Target, a YolD-like family protein from Virgibacillus: MQDRGTIKWTASTMMMPEQTAMLKKYFAETEHKEKPILDEQQLADINMKLQCALHNDLTVKVKHFKNHDYYHVKGKLKMINSKRCTLQLNDADHTEIAFENLLDVTVL

Starting binder, an antibody Fv: VH: QVQLVQSGAEVKKPGASVKVSCETSGYSYIFFLISWVRQAPGHGLEWMGWIFLYDGATNYAQKLQGRVTMTTDTSTSTAYMELRSLRSDDTAVYYCARSISNRTPLDYWGQGTLVTVSS VL: DIQMTQSPSSVSASVGDRVTITCRASQGISNKLAWFQHKPGKAPKLLIYAASNLRSGVPSRFSGSGSGTDFTLTISSLQPEDFATYYCQQSYSYPWTFGQGTRLEIK

The predicted pose of the binder on its target:
């Protein structure tokens, strides 16, 4: 936070294209989210919810990391593809989420 | 608590096969897989492959393709590694280790199983 | 296959010394790098994962850094129990591969 205001202030007066590109890159990078490291309890919780949803054919909301940001997708589970290490959903887009990008699961 | 307990040491002749077991506790998670890693005397660690305990899916190191088979018994929470057509350079300590496919490789290890291949 | 090259191959150091071990990947592996400690007669022990994340229960004198191709394990103040061989390992692509190891000997 502290230096963002200073950079905005200095960028407002006489900007060359190169200076504008540097400021756009700076602001984009400050909006990037880090991929959180899940602890074992979080992984156990996700595992339990996914197994429950598969067994009972329930709809889930899955939070996942993609392109420096967090996204959600809803759907029933199509399959757990162990060979590809992915979760596949029966949503409109047939979303496939790598295990490493799973952040949370909510059973609906 | 996660524990991996391996079967005991084995002595084999060239051309034979060996099957090492790895019983796990506190598992049944979709993300958990068992890797097998070996270390020959005087050498470093070599990854051999992994298997998911959930569904038995495998991924073998290409060097060992055709000689290794990894299997599971989900009722006993046990992974197995079979290495066939043994050679003297297969003499090694064989480890099983848990990997979490979306986070941490090899975070808990079995105690190791010495396999000696000699004529 | 991605080759992992460790440096040095061995190091002798005294208790209290700062020790640095490096690991270089033959191609970029992002942060998919782990460090292991291996003592004779025992199973390897995970110290660091995702290049810089200290595993729970590992003393804070251990730290990891780097991304892409160049990685470092640092022990800030060497203790007698740190005598071991250290391995880096990549999990970016199959086959997963280890460095050749660095043997740390305490004088």
């Amino acid at each position: 936070m502290q230096d963002r205001g200073t950079i905005k202030w200095t960028a407002s007066t006489m900007m060359m294209p190169e200076q504008t590109a540097m400021l756009k890159k700076y602001f984009a990078e400050t909006e990037h989210k880090e991929k959180p490291i899940l602890d074992e309890q979080q992984l156990a919780d996700i595992n339990m919810k996914l197994q429950c949803a598969l067994h009972n054919d329930l709809t889930v909301k899955v939070k996942h990391f993609k392109n420096h940001d967090y996204y959600h997708v809803k759907g029933k589970l199509k399959m757990i593809n162990s060979k590809r290490c992915t979760l596949q959903l029966n949503d409109a887009d047939h979303t496939e989420i790598a295990f490493e990008n799973l952040l949370d699961v909510t059973v609906l | 608590q996660v524990q991996l307990v391996q079967s005991g040491a084995e002595v084999k002749k060239p051309g034979a096969s060996v099957k090492v077991s790895c019983e796990t506790s506190g598992y049944s998670y979709i993300f958990f897989l068992i890797s097998w890693v070996r270390q020959a005397p005087g050498h470093g660690l070599e990854w051999m492959g992994w298997i998911f305990l959930y569904d038995g899916a495998t991924n073998y190191a290409q060097k060992l393709q055709g000689r290794v088979t990894m299997t599971t018994d989900t009722s006993t929470s046990t992974a197995y590694m079979e290495l066939r057509s043994l050679r003297s350079d297969d003499t090694a300590v064989y480890y099983c280790a848990r990997s979490i496919s979306n986070r941490t490789p090899l975070d808990y290890w079995g105690q190791g199983t010495l396999v000696t291949v000699s004529s | 296959d991605i080759q992992m090259t460790q440096s040095p191959s061995s190091v002798s150091a005294s208790v209290g010394d700062r020790v640095t071990i490096t690991c270089r990947a033959s191609q970029g592996i992002s942060n998919k790098l782990a460090w292991f400690q291996h003592k004779p007669g025992k199973a390897p022990k995970l110290l660091i994962y995702a290049a810089s994340n200290l595993r729970s229960g590992v003393p804070s004198r251990f730290s990891g850094s780097g991304s892409g191709t160049d990685f470092t394990l640092t022990i800030s103040s060497l203790q007698p129990e740190d005598f071991a061989t250290y391995y880096c390992q990549q999990s970016y692509s199959y086959p997963w591969t280890f460095g050749q190891g660095t043997r740390l000997e305490i004088k």

The site centres on a target helix bearing Glu40, Leu43, Asn47, Leu50, Gln51 and Leu54, joined by Ile37, Ile80, Ser82, Cys85, Phe99 and Glu100. The antibody's heavy-chain loops make most of the starting contacts. Binder residues carry the prefix H: (heavy) or L: (light), target residues carry none, and numbering is sequential along each chain. All structures and binding outcomes here are computed predictions, not measurements.

## Round 1: H:Asp107

H:p.Asp107Tyr on the binder: predicted binding is up against the starting sequence. The CDR-H3 aspartate sits near the like charge of Glu40, whereas tyrosine packs against that residue, probably relieving repulsion. The pose shifts as well: H:Tyr108 gains a hydrogen bond to Glu40 and H:Thr58 loses one to Lys83. This variant becomes the parent sequence, the base for further mutation.

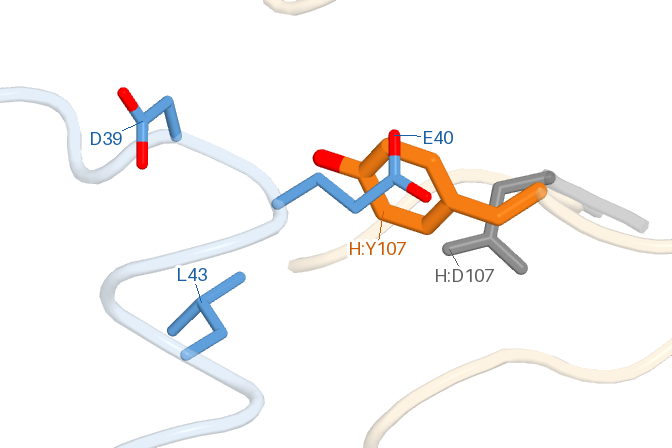
H:p.Asp107Tyr beside Asp39, Glu40 and Leu43, with the old side chain gray, the new one orange and target residues blue. Dashes in these pictures mark polar contacts in a single prediction; a bond that most other predictions lack is treated as absent in the text.

## Round 2: H:Ser101

By the model's reckoning, the H:p.Ser101Ile variant is a stronger binder than the parent sequence. Serine in CDR-H3 contacts only Phe99, while isoleucine also reaches Leu43 and Asn47, likely burying more nonpolar surface. The mutation is kept.

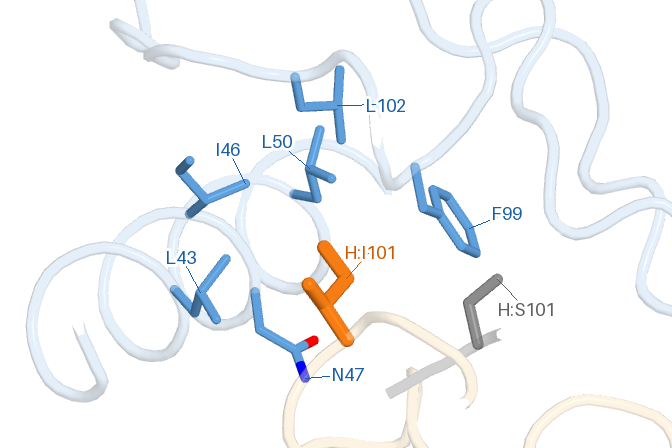
H:p.Ser101Ile among Leu43, Ile46, Asn47, Leu50, Phe99 and Leu102.

## Round 3: H:Asp55

In this model, H:p.Asp55His appears to leave the antibody far worse at binding the target. The CDR-H2 aspartate hydrogen-bonds to Ser82, and a bulky ring may substitute poorly for that compact acceptor. The variant cannot be placed reliably, so its contacts are unknown. Aspartate stays.

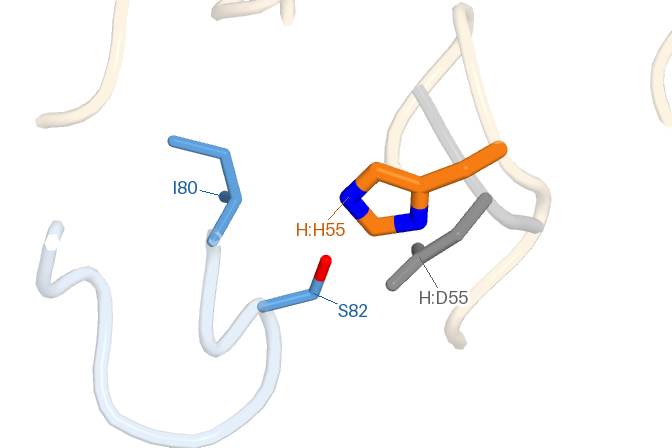
H:p.Asp55His overlaid on the parent pose, near Ile80 and Ser82.

## Round 4: H:Tyr29 and H:Phe32

Given H:p.Tyr29Leu/H:p.Phe32Ile, predicted binding rises. In CDR-H1, H:Leu29 retains tyrosine's packing against Asn47, adds Met48 and gives up a backbone hydrogen bond to Gln51. H:Ile32 only grazes Asn47, as phenylalanine does. Leucine may suit the nonpolar methionine, but neither mutation is tested alone. Both are carried forward.

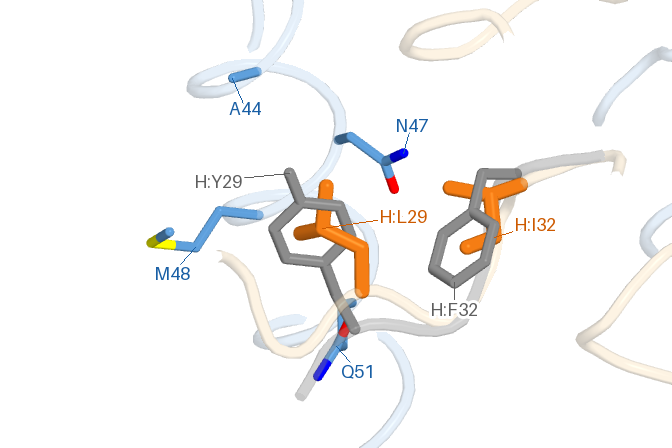
H:p.Tyr29Leu/H:p.Phe32Ile with Ala44, Asn47, Met48 and Gln51.

## Round 5: H:Ile30, H:Ala57 and H:Asn102

The H:p.Ile30Leu/H:p.Ala57Val/H:p.Asn102Pro variant is expected to bind more tightly than the parent sequence. H:Leu30 preserves isoleucine's contacts with Gln51. H:Val57 rests against Ser82 and Lys83, where alanine scarcely reaches Ser82. H:Pro102 exchanges asparagine's Glu100 contact for Cys85 and Phe99, while H:Arg103 gains packing against Glu100. Fuller packing plausibly explains the gain, though the credit cannot be divided. All three are kept.

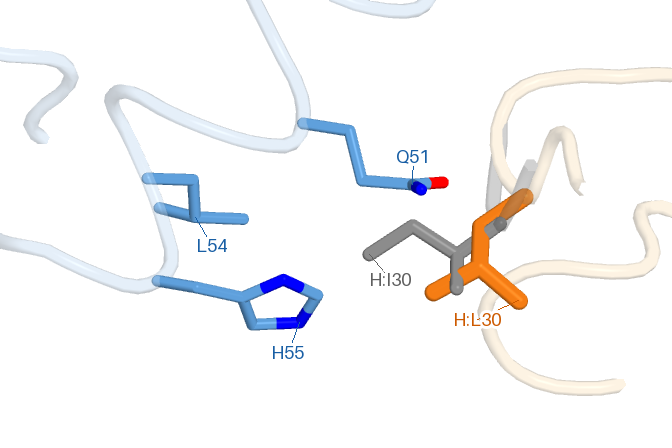
H:p.Ile30Leu beside Gln51, Leu54 and His55.

## Round 6: L:Trp96

L:p.Trp96Tyr is computed to be unfavorable for binding. Neither side chain at this CDR-L3 position touches the target consistently, so direct contacts do not explain the result. The effect may be indirect, since CDR-H1 loses backbone hydrogen bonds to Asn47 and Gln51, despite new contacts from H:Ser28. Tryptophan stays.

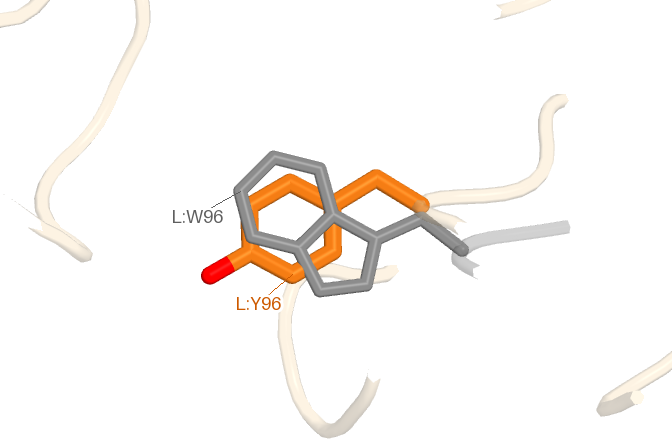
L:p.Trp96Tyr, with no target residue near enough to draw.

## Round 7: H:Phe31

H:p.Phe31Trp on the binder: predicted binding is sharply down against the parent sequence. Phenylalanine in CDR-H1 nestles among Asn47, Leu50, Gln51, Leu54, Ile80 and Phe99. Tryptophan keeps the hydrophobic partners but loses Gln51 and Asn47, including the backbone hydrogen bond to the latter, and H:Tyr54 parts from Leu54 and Ile80. The larger ring probably overfills the pocket. It is discarded.

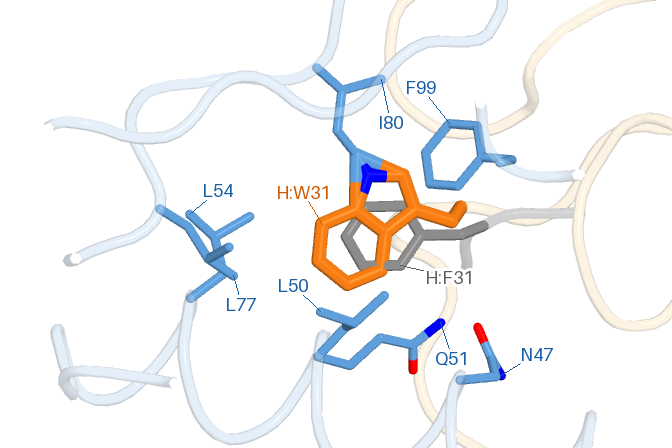
H:p.Phe31Trp among Asn47, Leu50, Gln51, Leu54, Ile80 and Phe99.

## Round 8: L:Asn53 and L:Trp96

The model rates the L:p.Asn53Thr/L:p.Trp96Tyr variant a weaker binder than the parent sequence. Threonine in CDR-L2 contacts Ile37 as asparagine does, and L:Tyr96 again makes no lasting contact. The same CDR-H1 hydrogen bonds disappear as in round 6, pointing to the tyrosine as the likely liability. Neither is kept.

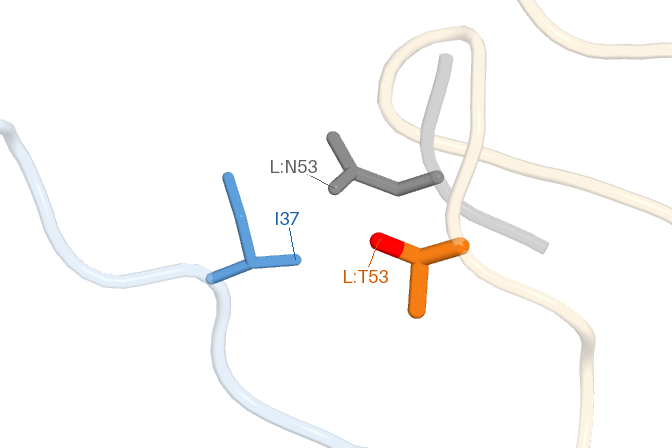
L:p.Asn53Thr beside Ile37.

## Round 9: H:Leu30

In this model, H:p.Leu30Phe appears to make the antibody a poorer binder. Leucine packs against Gln51 and hydrogen-bonds to it through the backbone; phenylalanine contacts Leu54 instead. H:Leu29 and H:Phe31 also lose interactions with Asn47, suggesting that the ring unseats the loop. Leucine stays.

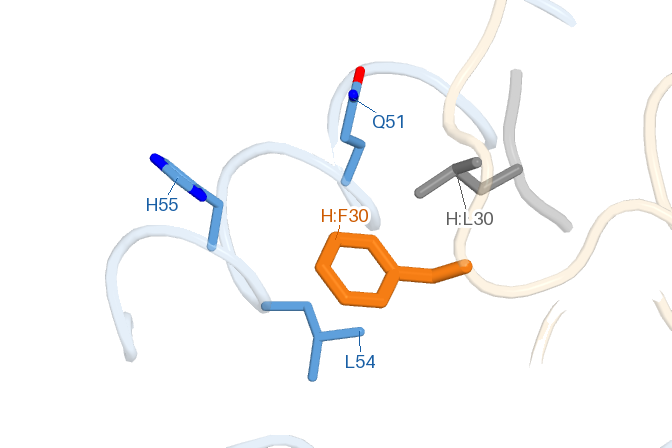
H:p.Leu30Phe beside Gln51, Leu54 and His55.

## Round 10: H:Ser28 and L:Asn53

With H:p.Ser28Lys/L:p.Asn53Thr, modelled binding stays level. H:Lys28 keeps serine's hydrogen bond to Gln51, which uses the backbone and so need not depend on the side chain. L:Thr53 preserves the Ile37 contact. The parent sequence is retained.

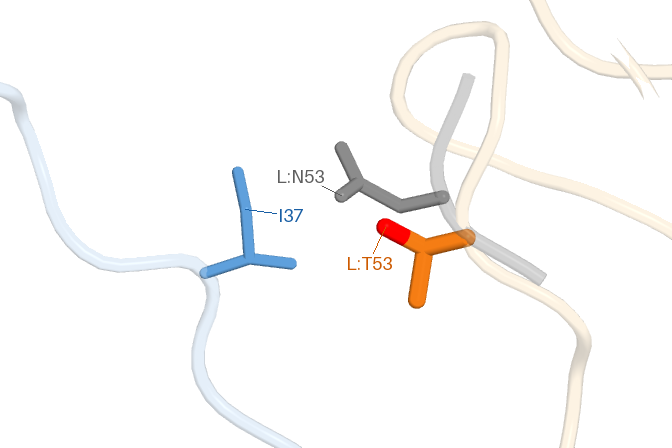
L:p.Asn53Thr with the target's Ile37.

## Round 11: H:Tyr54

The H:p.Tyr54Val variant is predicted to bind less tightly than the parent sequence. The CDR-H2 tyrosine lies against the target's Leu54 and Ile80, whereas valine, apparently too short, finds no stable partner. H:Phe31 also loses its Leu54 contact and its hydrogen bond to Asn47. Tyrosine stays.

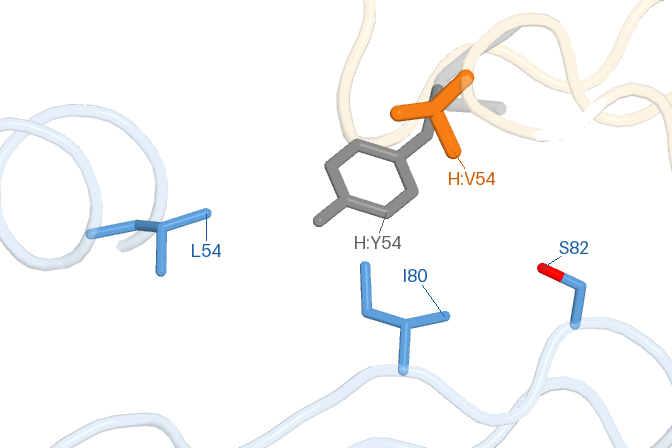
H:p.Tyr54Val near Leu54, Ile80 and Ser82.

## Round 12: H:Phe31 and H:Arg103

Against this target, H:p.Phe31His/H:p.Arg103Gln is modelled as unfavorable. H:His31 hydrogen-bonds to Asn47 and still meets Leu50, Ile80 and Phe99, but lacks phenylalanine's packing against Asn47, Gln51 and Leu54. In CDR-H3, H:Gln103 keeps Cys85 but loses arginine's packing and salt bridge with Glu100. A polar ring may suit the hydrophobic pocket poorly, although either mutation could be responsible. Both are dropped.

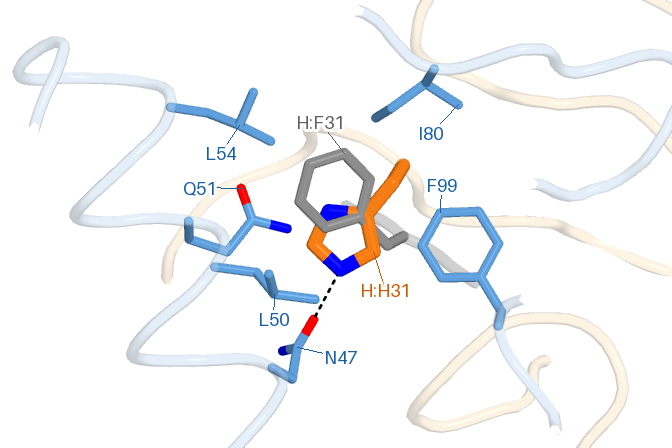
H:p.Phe31His among Asn47, Leu50, Gln51, Leu54, Ile80 and Phe99.

## Round 13: H:Ser28, H:Asp55 and H:Arg103

H:p.Ser28His/H:p.Asp55Ala/H:p.Arg103Phe on the binder: computed binding is far below that of the parent sequence. H:His28 trades the backbone hydrogen bond to Gln51 for packing, H:Ala55 loses the hydrogen bond to Ser82, and H:Phe103 retains Cys85 but loses Glu100. Removing several polar links probably costs heavily. The result echoes round 3 without isolating H:Asp55, and none of these mutations is kept.

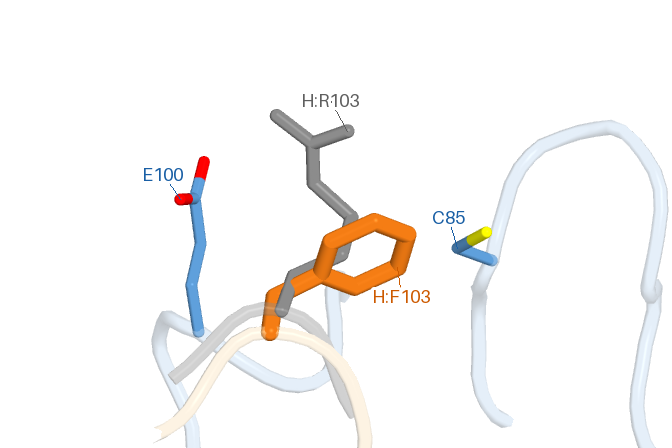
H:p.Arg103Phe beside Cys85 and Glu100.

## Round 14: H:Tyr27 and H:Ser28

By the model's reckoning, the H:p.Tyr27Met/H:p.Ser28Lys variant is about as good a binder as the parent sequence. Neither H:Tyr27 nor H:Met27 engages the target steadily, and H:Lys28 again preserves the backbone bond to Gln51. This edge of CDR-H1 seems to tolerate both changes. The parent sequence stands.

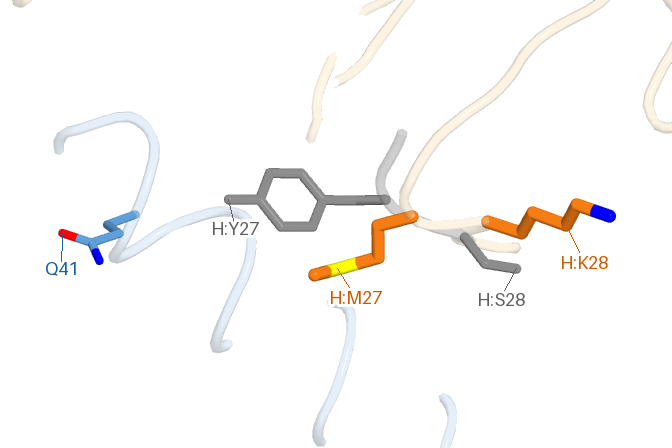
H:p.Tyr27Met/H:p.Ser28Lys with Gln41.

## Round 15: H:Leu29 and H:Tyr108

In this model, H:p.Leu29Ile/H:p.Tyr108Trp appears to leave the antibody much worse at binding. H:Ile29 loses leucine's contacts with Asn47 and Met48, perhaps because it branches closer to the backbone. In CDR-H3, H:Trp108 lacks tyrosine's hydroxyl and merely brushes Glu40 instead of hydrogen-bonding to it. Either loss could matter, and both mutations are discarded.

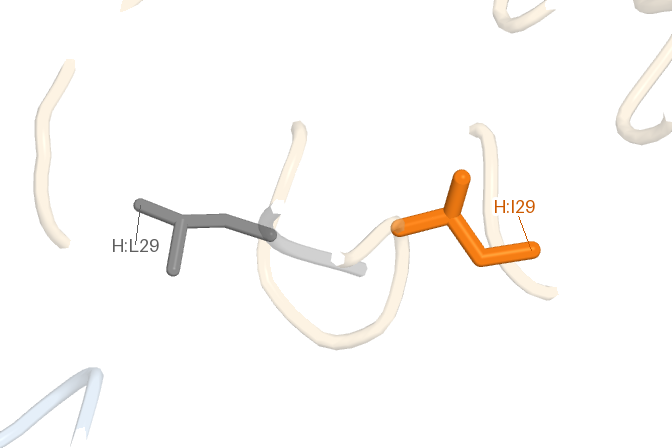
H:p.Leu29Ile, with no target residue near enough to draw.

## Round 16: H:Arg103

Given H:p.Arg103Lys, predicted binding stays level. Lysine packs against Cys85 and Glu100 as arginine does, but forms no salt bridge. This suggests that the bridge is dispensable when a long, basic side chain maintains the packing. Arginine is retained.

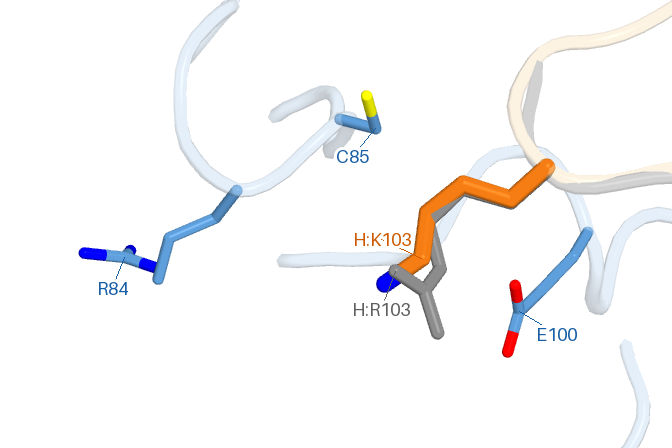
H:p.Arg103Lys beside Arg84, Cys85 and Glu100.

## The resulting binder

The best design is that of round 5, combining the mutations of rounds 1, 2, 4 and 5. It is predicted to bind far better than the starting antibody, and its interface is modelled with confidence.

Final sequence: VH: QVQLVQSGAEVKKPGASVKVSCETSGYSLLFILISWVRQAPGHGLEWMGWIFLYDGVTNYAQKLQGRVTMTTDTSTSTAYMELRSLRSDDTAVYYCARSIIPRTPLYYWGQGTLVTVSS VL: DIQMTQSPSSVSASVGDRVTITCRASQGISNKLAWFQHKPGKAPKLLIYAASNLRSGVPSRFSGSGSGTDFTLTISSLQPEDFATYYCQQSYSYPWTFGQGTRLEIK

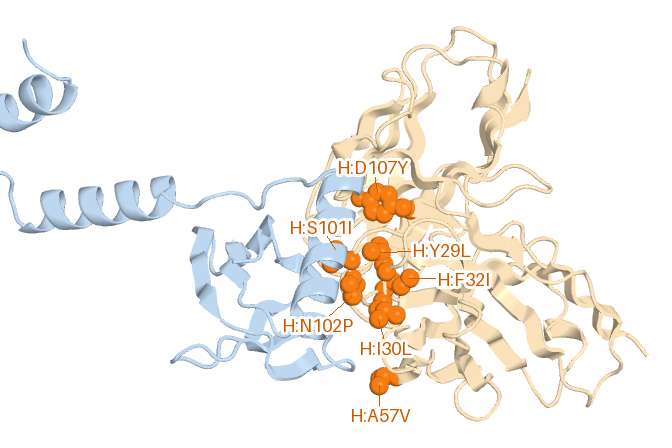
The final complex, with the target pale blue, the binder pale orange and side chains that differ from the start as orange spheres.

## What the target wants

The predictions favor a closely fitted hydrophobic centre. H:Phe31 fills the pocket lined by Leu50, Leu54, Ile80 and Phe99, with the aromatic H:Phe52 and H:Tyr54 alongside, and the aliphatic H:Ile101 spans Leu43 and Phe99. H:Leu29, H:Leu30, H:Val57 and H:Pro102 supply further nonpolar packing, although their benefit is seen only in combinations.

Around this centre, the predictions favor specific polar links: CDR-H1 backbone hydrogen bonds to Asn47 and Gln51, H:Asp55 to Ser82, and H:Tyr108 to Glu40. They prefer the neutral H:Tyr107 to an acid beside Glu40, and accept either H:Arg103 or H:Lys103 against Glu100.

They argue against enlarging H:Leu30 or H:Phe31, shortening H:Tyr54, or replacing H:Asp55. Even L:Trp96, with no steady target contact, is better left in place than exchanged for tyrosine. Most variants predicted to bind more weakly lose contacts between CDR-H1 and Asn47, so any mutation is worth checking for its effect on how that loop sits on the helix.